A minibinder against a phage receiver domain protein

The surface this binder covers is an acidic helix with an exposed tryptophan, together with neighbouring loops that offer backbone groups and polar side chains. It belongs to a cyclic-phosphate processing receiver domain-containing protein from an unclassified Caudoviricetes phage. The structures and binding effects described here all come from computation, not from experiment.

Target: MALSDYVLFLDDEREPAESLEHAEVARNYWEFVEIIEELGIPRHVAFDHDIGDDYYNGKKCAEYLAERFYDQPWDAKHFTYSIHSQNPVGAENIRAFLENMKRHFANE

Starting binder: SAVAKFARKQLSIFLARGVLEFDPKKIMRQAYRLLKKLLAQYKGLSKKEKNKIIQEVMRDFLKKVRKKEEKRKKKKKQ

Predicted structure:
Amino acid sequence: MALSDYVLFLDDEREPAESLEHAEVARNYWEFVEIIEELGIPRHVAFDHDIGDDYYNGKKCAEYLAERFYDQPWDAKHFTYSIHSQNPVGAENIRAFLENMKRHFANE
Amino acid sequence: SAVAKFARKQLSIFLARGVLEFDPKKIMRQAYRLLKKLLAQYKGLSKKEKNKIIQEVMRDFLKKVRKKEEKRKKKKKQ
């Protein structure tokens, strides 16, 4: 099944750059979930880690996204992401998680 | 805050309404939409303040929905 043709920008305060001006914007975990439940899995997600809650953060958003890919694993090959977090530990945790997810779905 | 307390009360009323179909995912999405609508009425709150309230209230509400789900599972076992 194909990914939905939209970009999702996750950040509790910042606006997306001009190159992403038509991105859907999620300001918290629950908005991130609502957008994906309504529109489907985006073709690209721009992640922040620190989005205003210590537990429901950018890593939790990535975990929710992975659950969606377990229902439709072949879509993960065409999914792309970027990370704009100023928290280097948080950014690495998101990257490591998503790369591990992609390896899982690429390796039968 | 007084706004968060009011919002928690409104979501509790929504959950207590005796919904014919108990679907936790649908309930959480409807609760979020209700909460956003309620907060839109508070023009004096910044987007950051509203977002903080959303996160606190939704986290507490999820606990209530999970508790109600567990009660319904026990009732079905009988």

The 78-residue binder engages through its second and third helices. From helix 2, R29, Y32 and R33 face the target's E31, E34 and E37. From helix 3, K48 pairs with target E13, N51 hydrogen bonds to R27 and N28, Q55 reaches the backbone of I51 and D53, M58 rests against W30, and R59 pairs with D53. This design is the current lead until a mutant outperforms it. All substitutions are in the binder.

R33T+K36F+Q55I+R59V is predicted to diminish binding sharply, and no reliable complex emerges. It removes the charges that pair with target E34 and D53, along with the hydrogen-bonding amide of Q55, and any of these losses could matter.

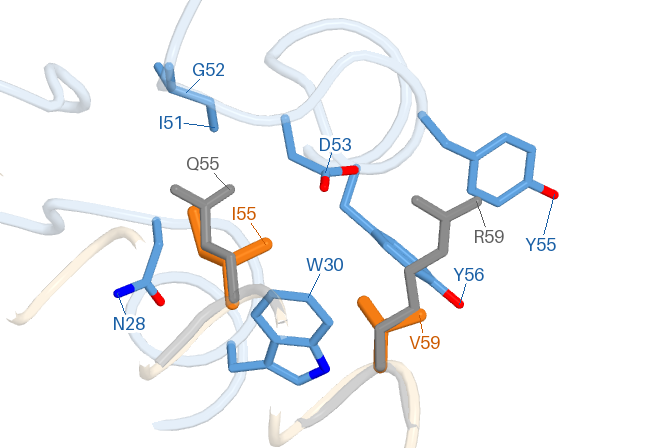
Q55I and R59V overlaid on the lead's pose near target W30, D53 and Y56, with old side chains gray, new ones orange and target residues blue. Throughout, dashed lines are the polar contacts of just the one model drawn; the description keeps to bonds found in a majority of the models.

Y32F+K48R+Q55F is a poorer predicted binder, with an uncertain placement. The first two changes are conservative, whereas phenylalanine at 55 cannot supply glutamine's hydrogen bonds to the target backbone, making it a plausible suspect.

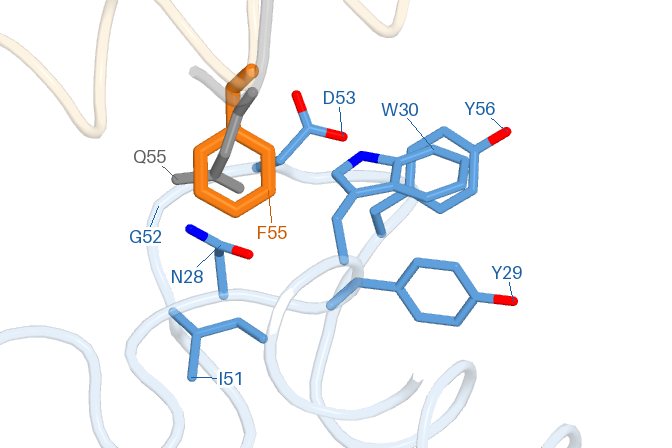
Q55F beside target N28, W30, I51 and D53.

R33F+K36E+Q55E+R59A is expected to hurt badly, and leaves the binding mode unresolved. Both arginine salt bridges are given up while new carboxylates face an acidic surface, so repulsion probably contributes.

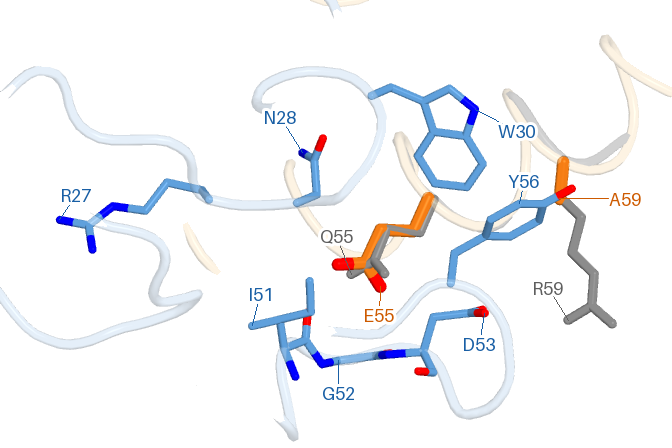
Q55E and R59A overlaid on the lead's pose near target W30, D53 and Y56.

Q55Y alone is predicted to be highly deleterious. Glutamine fits among target N28, W30, G52 and D53, and the bulkier tyrosine finds no dependable arrangement in this background.

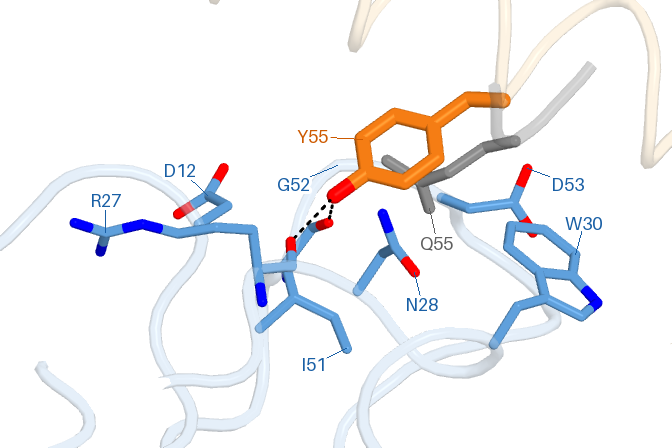
Q55Y with target N28, W30, I51 and D53.

R29D+Y32M+K48R+Q55V is a much poorer predicted binder that cannot be placed reliably. Aspartate at 29 would sit near target E34 and E37, and valine lacks the reach and polarity of Q55.

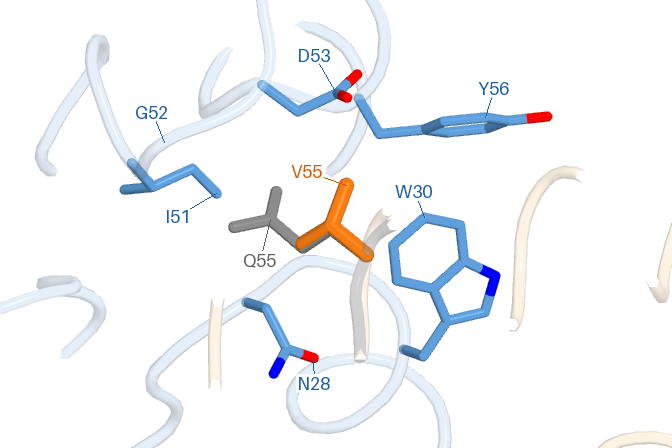
Q55V overlaid on the lead's pose near target N28, I51 and D53.

R33V+K48R+N51D+I54V is predicted to be very damaging, with no clear docking. The charge that pairs with target E34 disappears, and aspartate cannot donate a hydrogen bond to the R27 backbone as N51 does. Their separate effects are unknown.

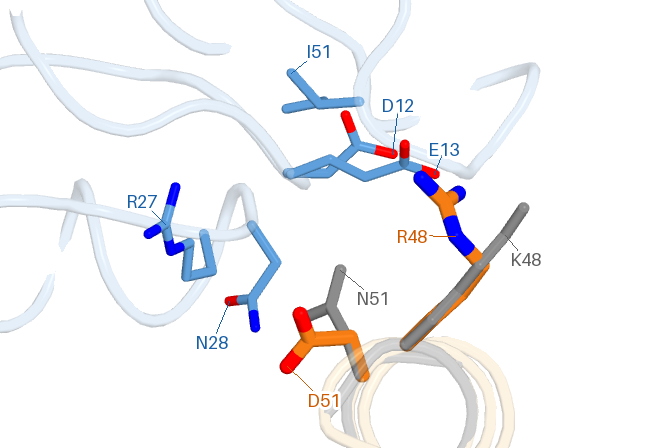
N51D and K48R overlaid on the lead's pose near target E13, R27 and N28.

M58W is predicted to diminish binding and makes the pose doubtful. A flexible methionine can mould itself against target W30, where a rigid indole may be too large.

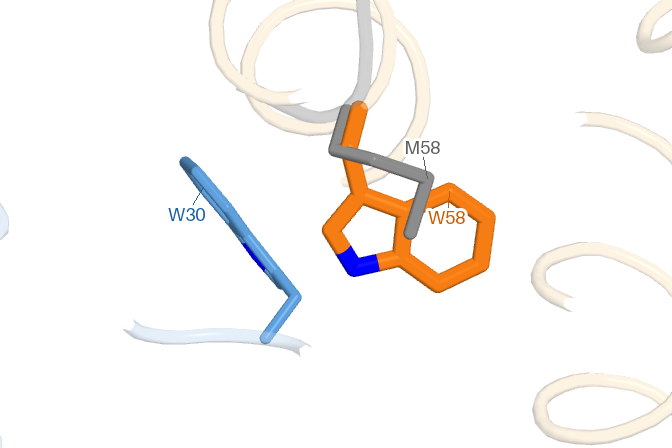
M58W overlaid on the lead's pose beside target W30.

L62E is predicted to boost binding and becomes the current lead. Leucine only grazes target Y56, while glutamate lies against it and could accept a hydrogen bond from its hydroxyl. Elsewhere, binder R29 gains a salt bridge to E37, and R33 and R59 settle against E34 and D53, so the benefit may be partly indirect.

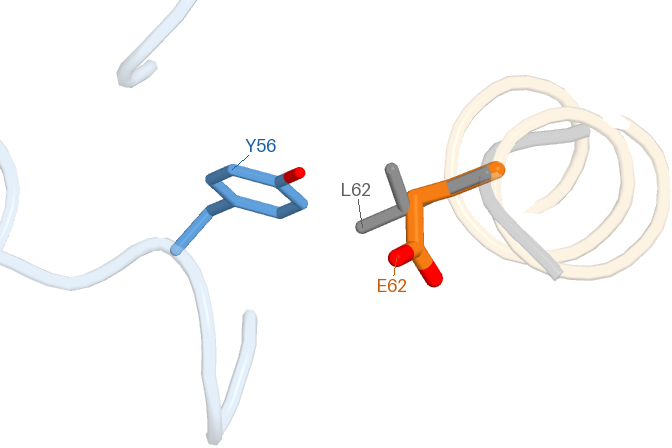
L62E beside target Y56, with the two binders superposed.

R29H+I54F+Q55H is expected to hurt greatly, and no convincing complex forms. Histidine is a weak stand-in for the arginine bridging target E34 and E37, and new rings at 54 and 55 might crowd the area around N28.

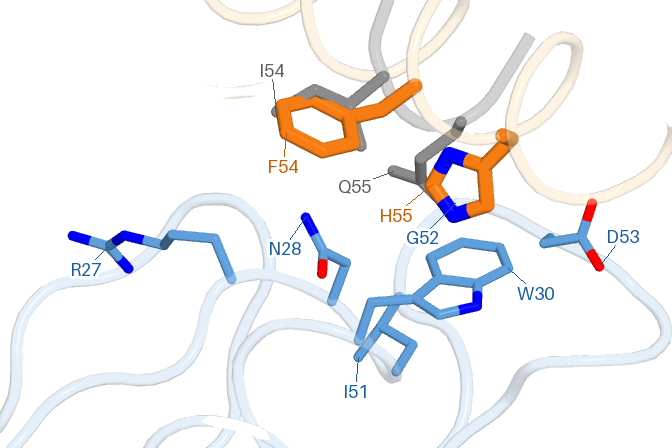
Q55H and I54F near target N28, W30 and I51.

R29L+Y32F+K43P+Q55Y is predicted to be beneficial, and all four substitutions are carried forward. L29 gives up the salt bridges but lies against target E34 and E37, while binder R33 and K36 pick up bridges to E38 and E34. F32 keeps the tyrosine's contacts with W30, E31 and E34, and P43 sits in a loop without steady target contact. Binder Y55 now spreads across target N28, W30, G52, D53 and Y56, hydrogen bonding to the backbone of Y29, I51 and Y56. Since Q55Y alone was predicted to hurt, its fit apparently depends on the accompanying changes or on E62.

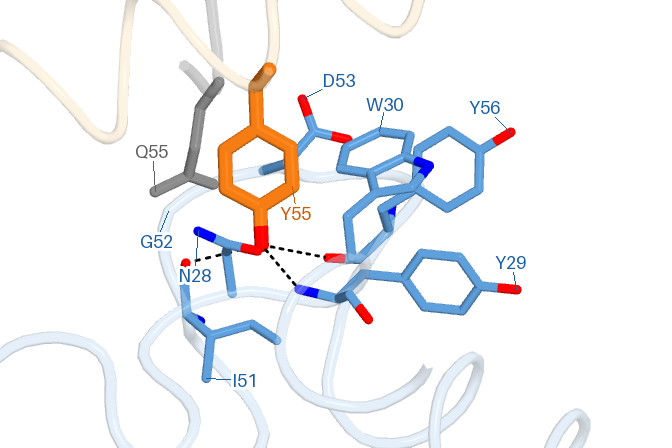
Q55Y among target N28, Y29, W30, I51 and Y56.

K36E+Y55F+E62N is predicted to be strongly deleterious, with no settled pose. It reverses the charge facing target E34, removes the hydroxyl available for backbone hydrogen bonds, and shortens the side chain that now hydrogen bonds to Y56.

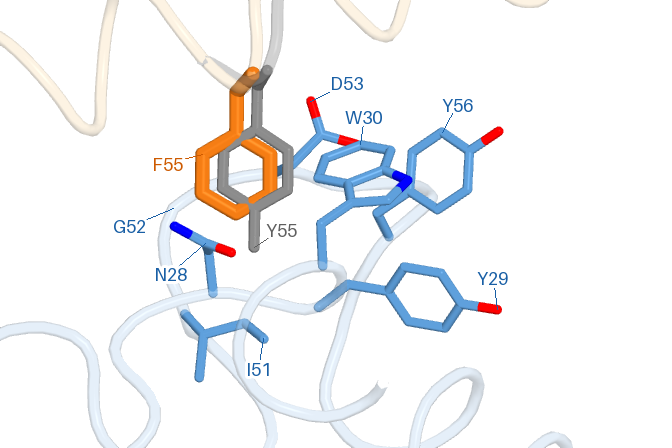
Y55F among target Y29, I51 and Y56.

K25D+K48R+I54Y+E62R is a far poorer predicted binder, although it still docks. R48 forms a salt bridge with target E13, R62 keeps a hydrogen bond to Y56, and Y54 only brushes N28. D25 loses the lysine's bridge to E37, but also its unfavorable proximity to target R68. These contacts do not readily explain so large a drop.

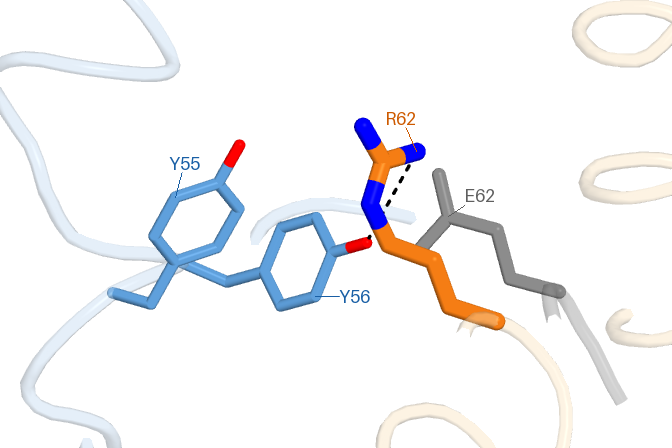
E62R beside target Y55 and Y56.

Q10E is predicted to be neutral and is not kept. Neither side chain at this helix 1 position makes steady contact with the target.

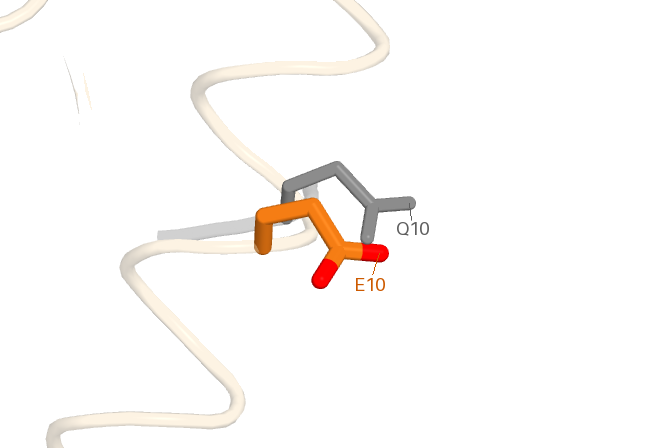
Q10E, with no target residue close enough to draw.

N51Q is expected to hurt. Glutamine retains the hydrogen bonds to target N28 and the R27 backbone, and binder Y55 even gains contact with Y29. The contacts give no explanation, though the longer side chain may pay more to hold the same geometry.

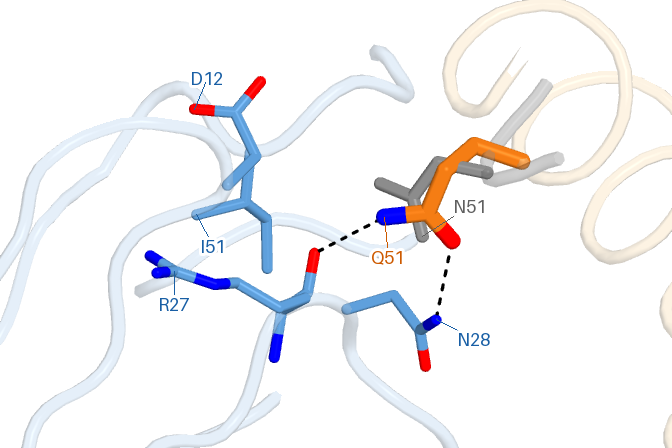
N51Q beside target R27 and N28.

N51A is predicted to diminish binding severely, and the binder no longer docks reliably. Alanine cannot make those side-chain hydrogen bonds. Together with N51Q, this suggests that both the amide and its reach matter.

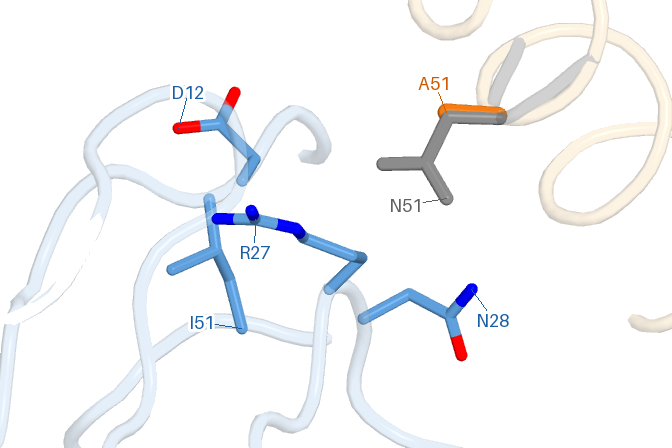
N51A overlaid on the lead's pose near target R27 and N28.

K47D+R59H+R72Y is predicted to be advantageous and becomes the current lead. D47 removes a positive charge from near target R27. H59 trades the salt bridge with D53 for a hydrogen bond and nestles against D53 and Y56. Position 72 has no steady target contact before or after, and binder Y55 loses touch with W30. Relieved repulsion and the histidine's fit could each contribute.

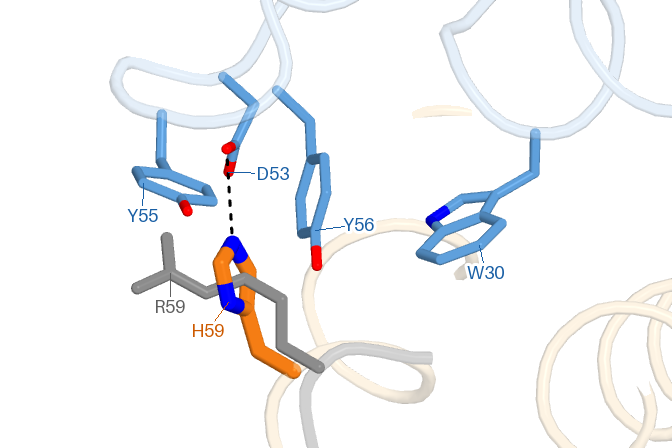
R59H near target W30, D53 and Y56.

V19Q+L38I+Y55H+H59R is predicted to be tolerated, without a gain, so the current lead stays. Positions 19 and 38 lie off the interface. H55 keeps the hydrogen bond to the target's I51 backbone, loses those to Y29 and Y56, and touches W30, where binder I54 also replaces M28 as a contact. R59 restores the D53 salt bridge and lies against Y56, perhaps offsetting the losses.

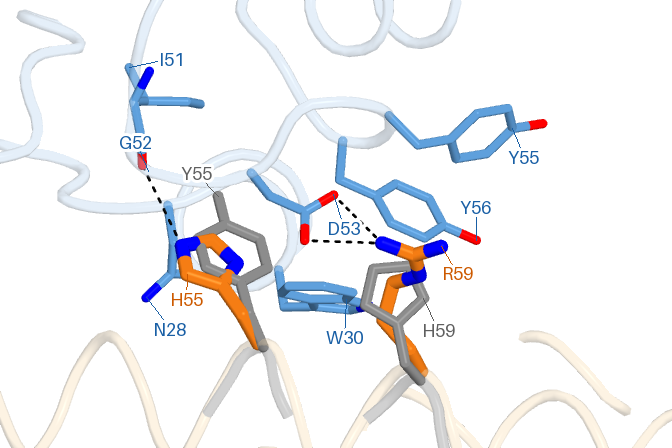
Y55H and H59R near target W30, I51, D53 and Y56.

M28Y+K48N+N51V+E62Y is predicted to be severely damaging and gives no trustworthy pose. Losing the N51 amide may suffice, judging by N51A, but the side chains meeting target W30 and Y56 also grow bulkier.

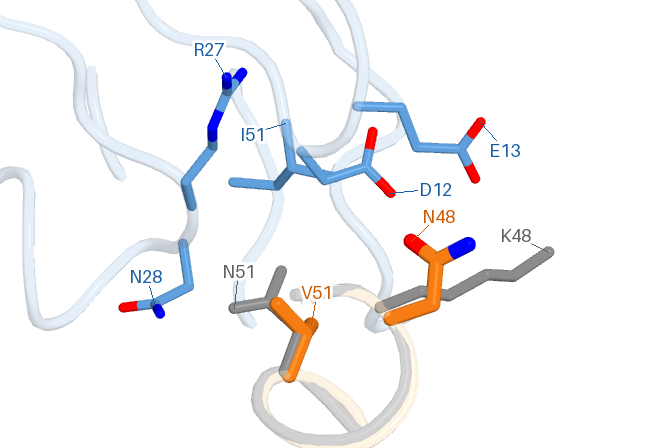
N51V and K48N overlaid on the lead's pose near target E13, R27 and N28.

F32S+R33A+K36E+Y55V is a much poorer predicted binder, its placement again unresolved. It strips away the rings that cover target W30 and the G52 loop, and leaves E34 and E38 without their positive partners.

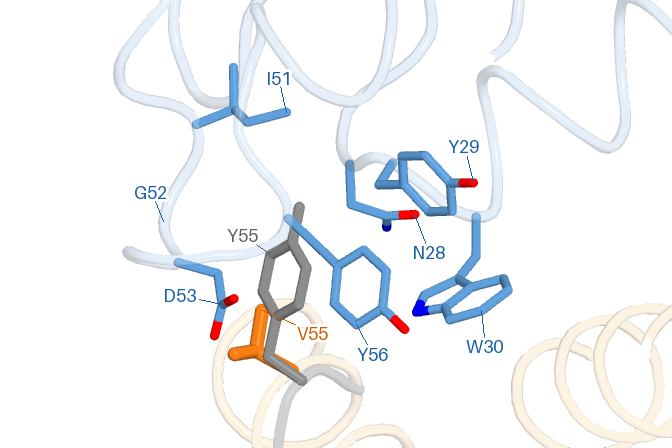
Y55V overlaid on the lead's pose near target N28, I51 and Y56.

The best design overall carries R29L+Y32F+K43P+K47D+Q55Y+R59H+L62E+R72Y. It is a far better predicted binder than the start, with a confidently modelled interface.

Final binder: SAVAKFARKQLSIFLARGVLEFDPKKIMLQAFRLLKKLLAQYPGLSDKEKNKIIYEVMHDFEKKVRKKEEKYKKKKKQ

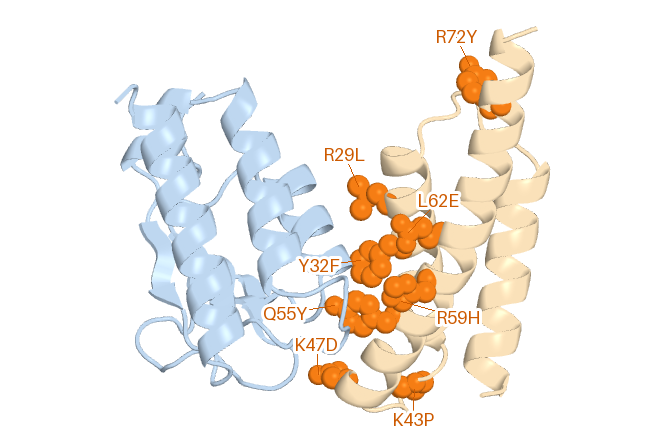
The final complex, with the target pale blue, the binder pale orange and side chains that differ from the start as orange spheres.

Against this target, the predictions favor positive side chains at binder positions 33 and 36, facing E34 and E38, with K25 reaching E67 and leucine acceptable at 29. Target W30 is covered by an aromatic ring at 32 and methionines at 28 and 58. On helix 3 they favor asparagine at 51 for R27 and N28, a hydrogen-bonding side chain at 55 for the loop backbone, histidine or arginine at 59 for D53, and glutamate at 62 for Y56. Tyrosine suits 55 only in a supportive background, and histidine can serve there alongside R59.

The predictions argue against lengthening or trimming N51 and against tryptophan at 58. Less firmly, because these changes come only in combinations, they disfavor acidic residues facing the target's glutamate-rich helix, purely hydrophobic side chains at 55, and a positive charge at 47 near target R27.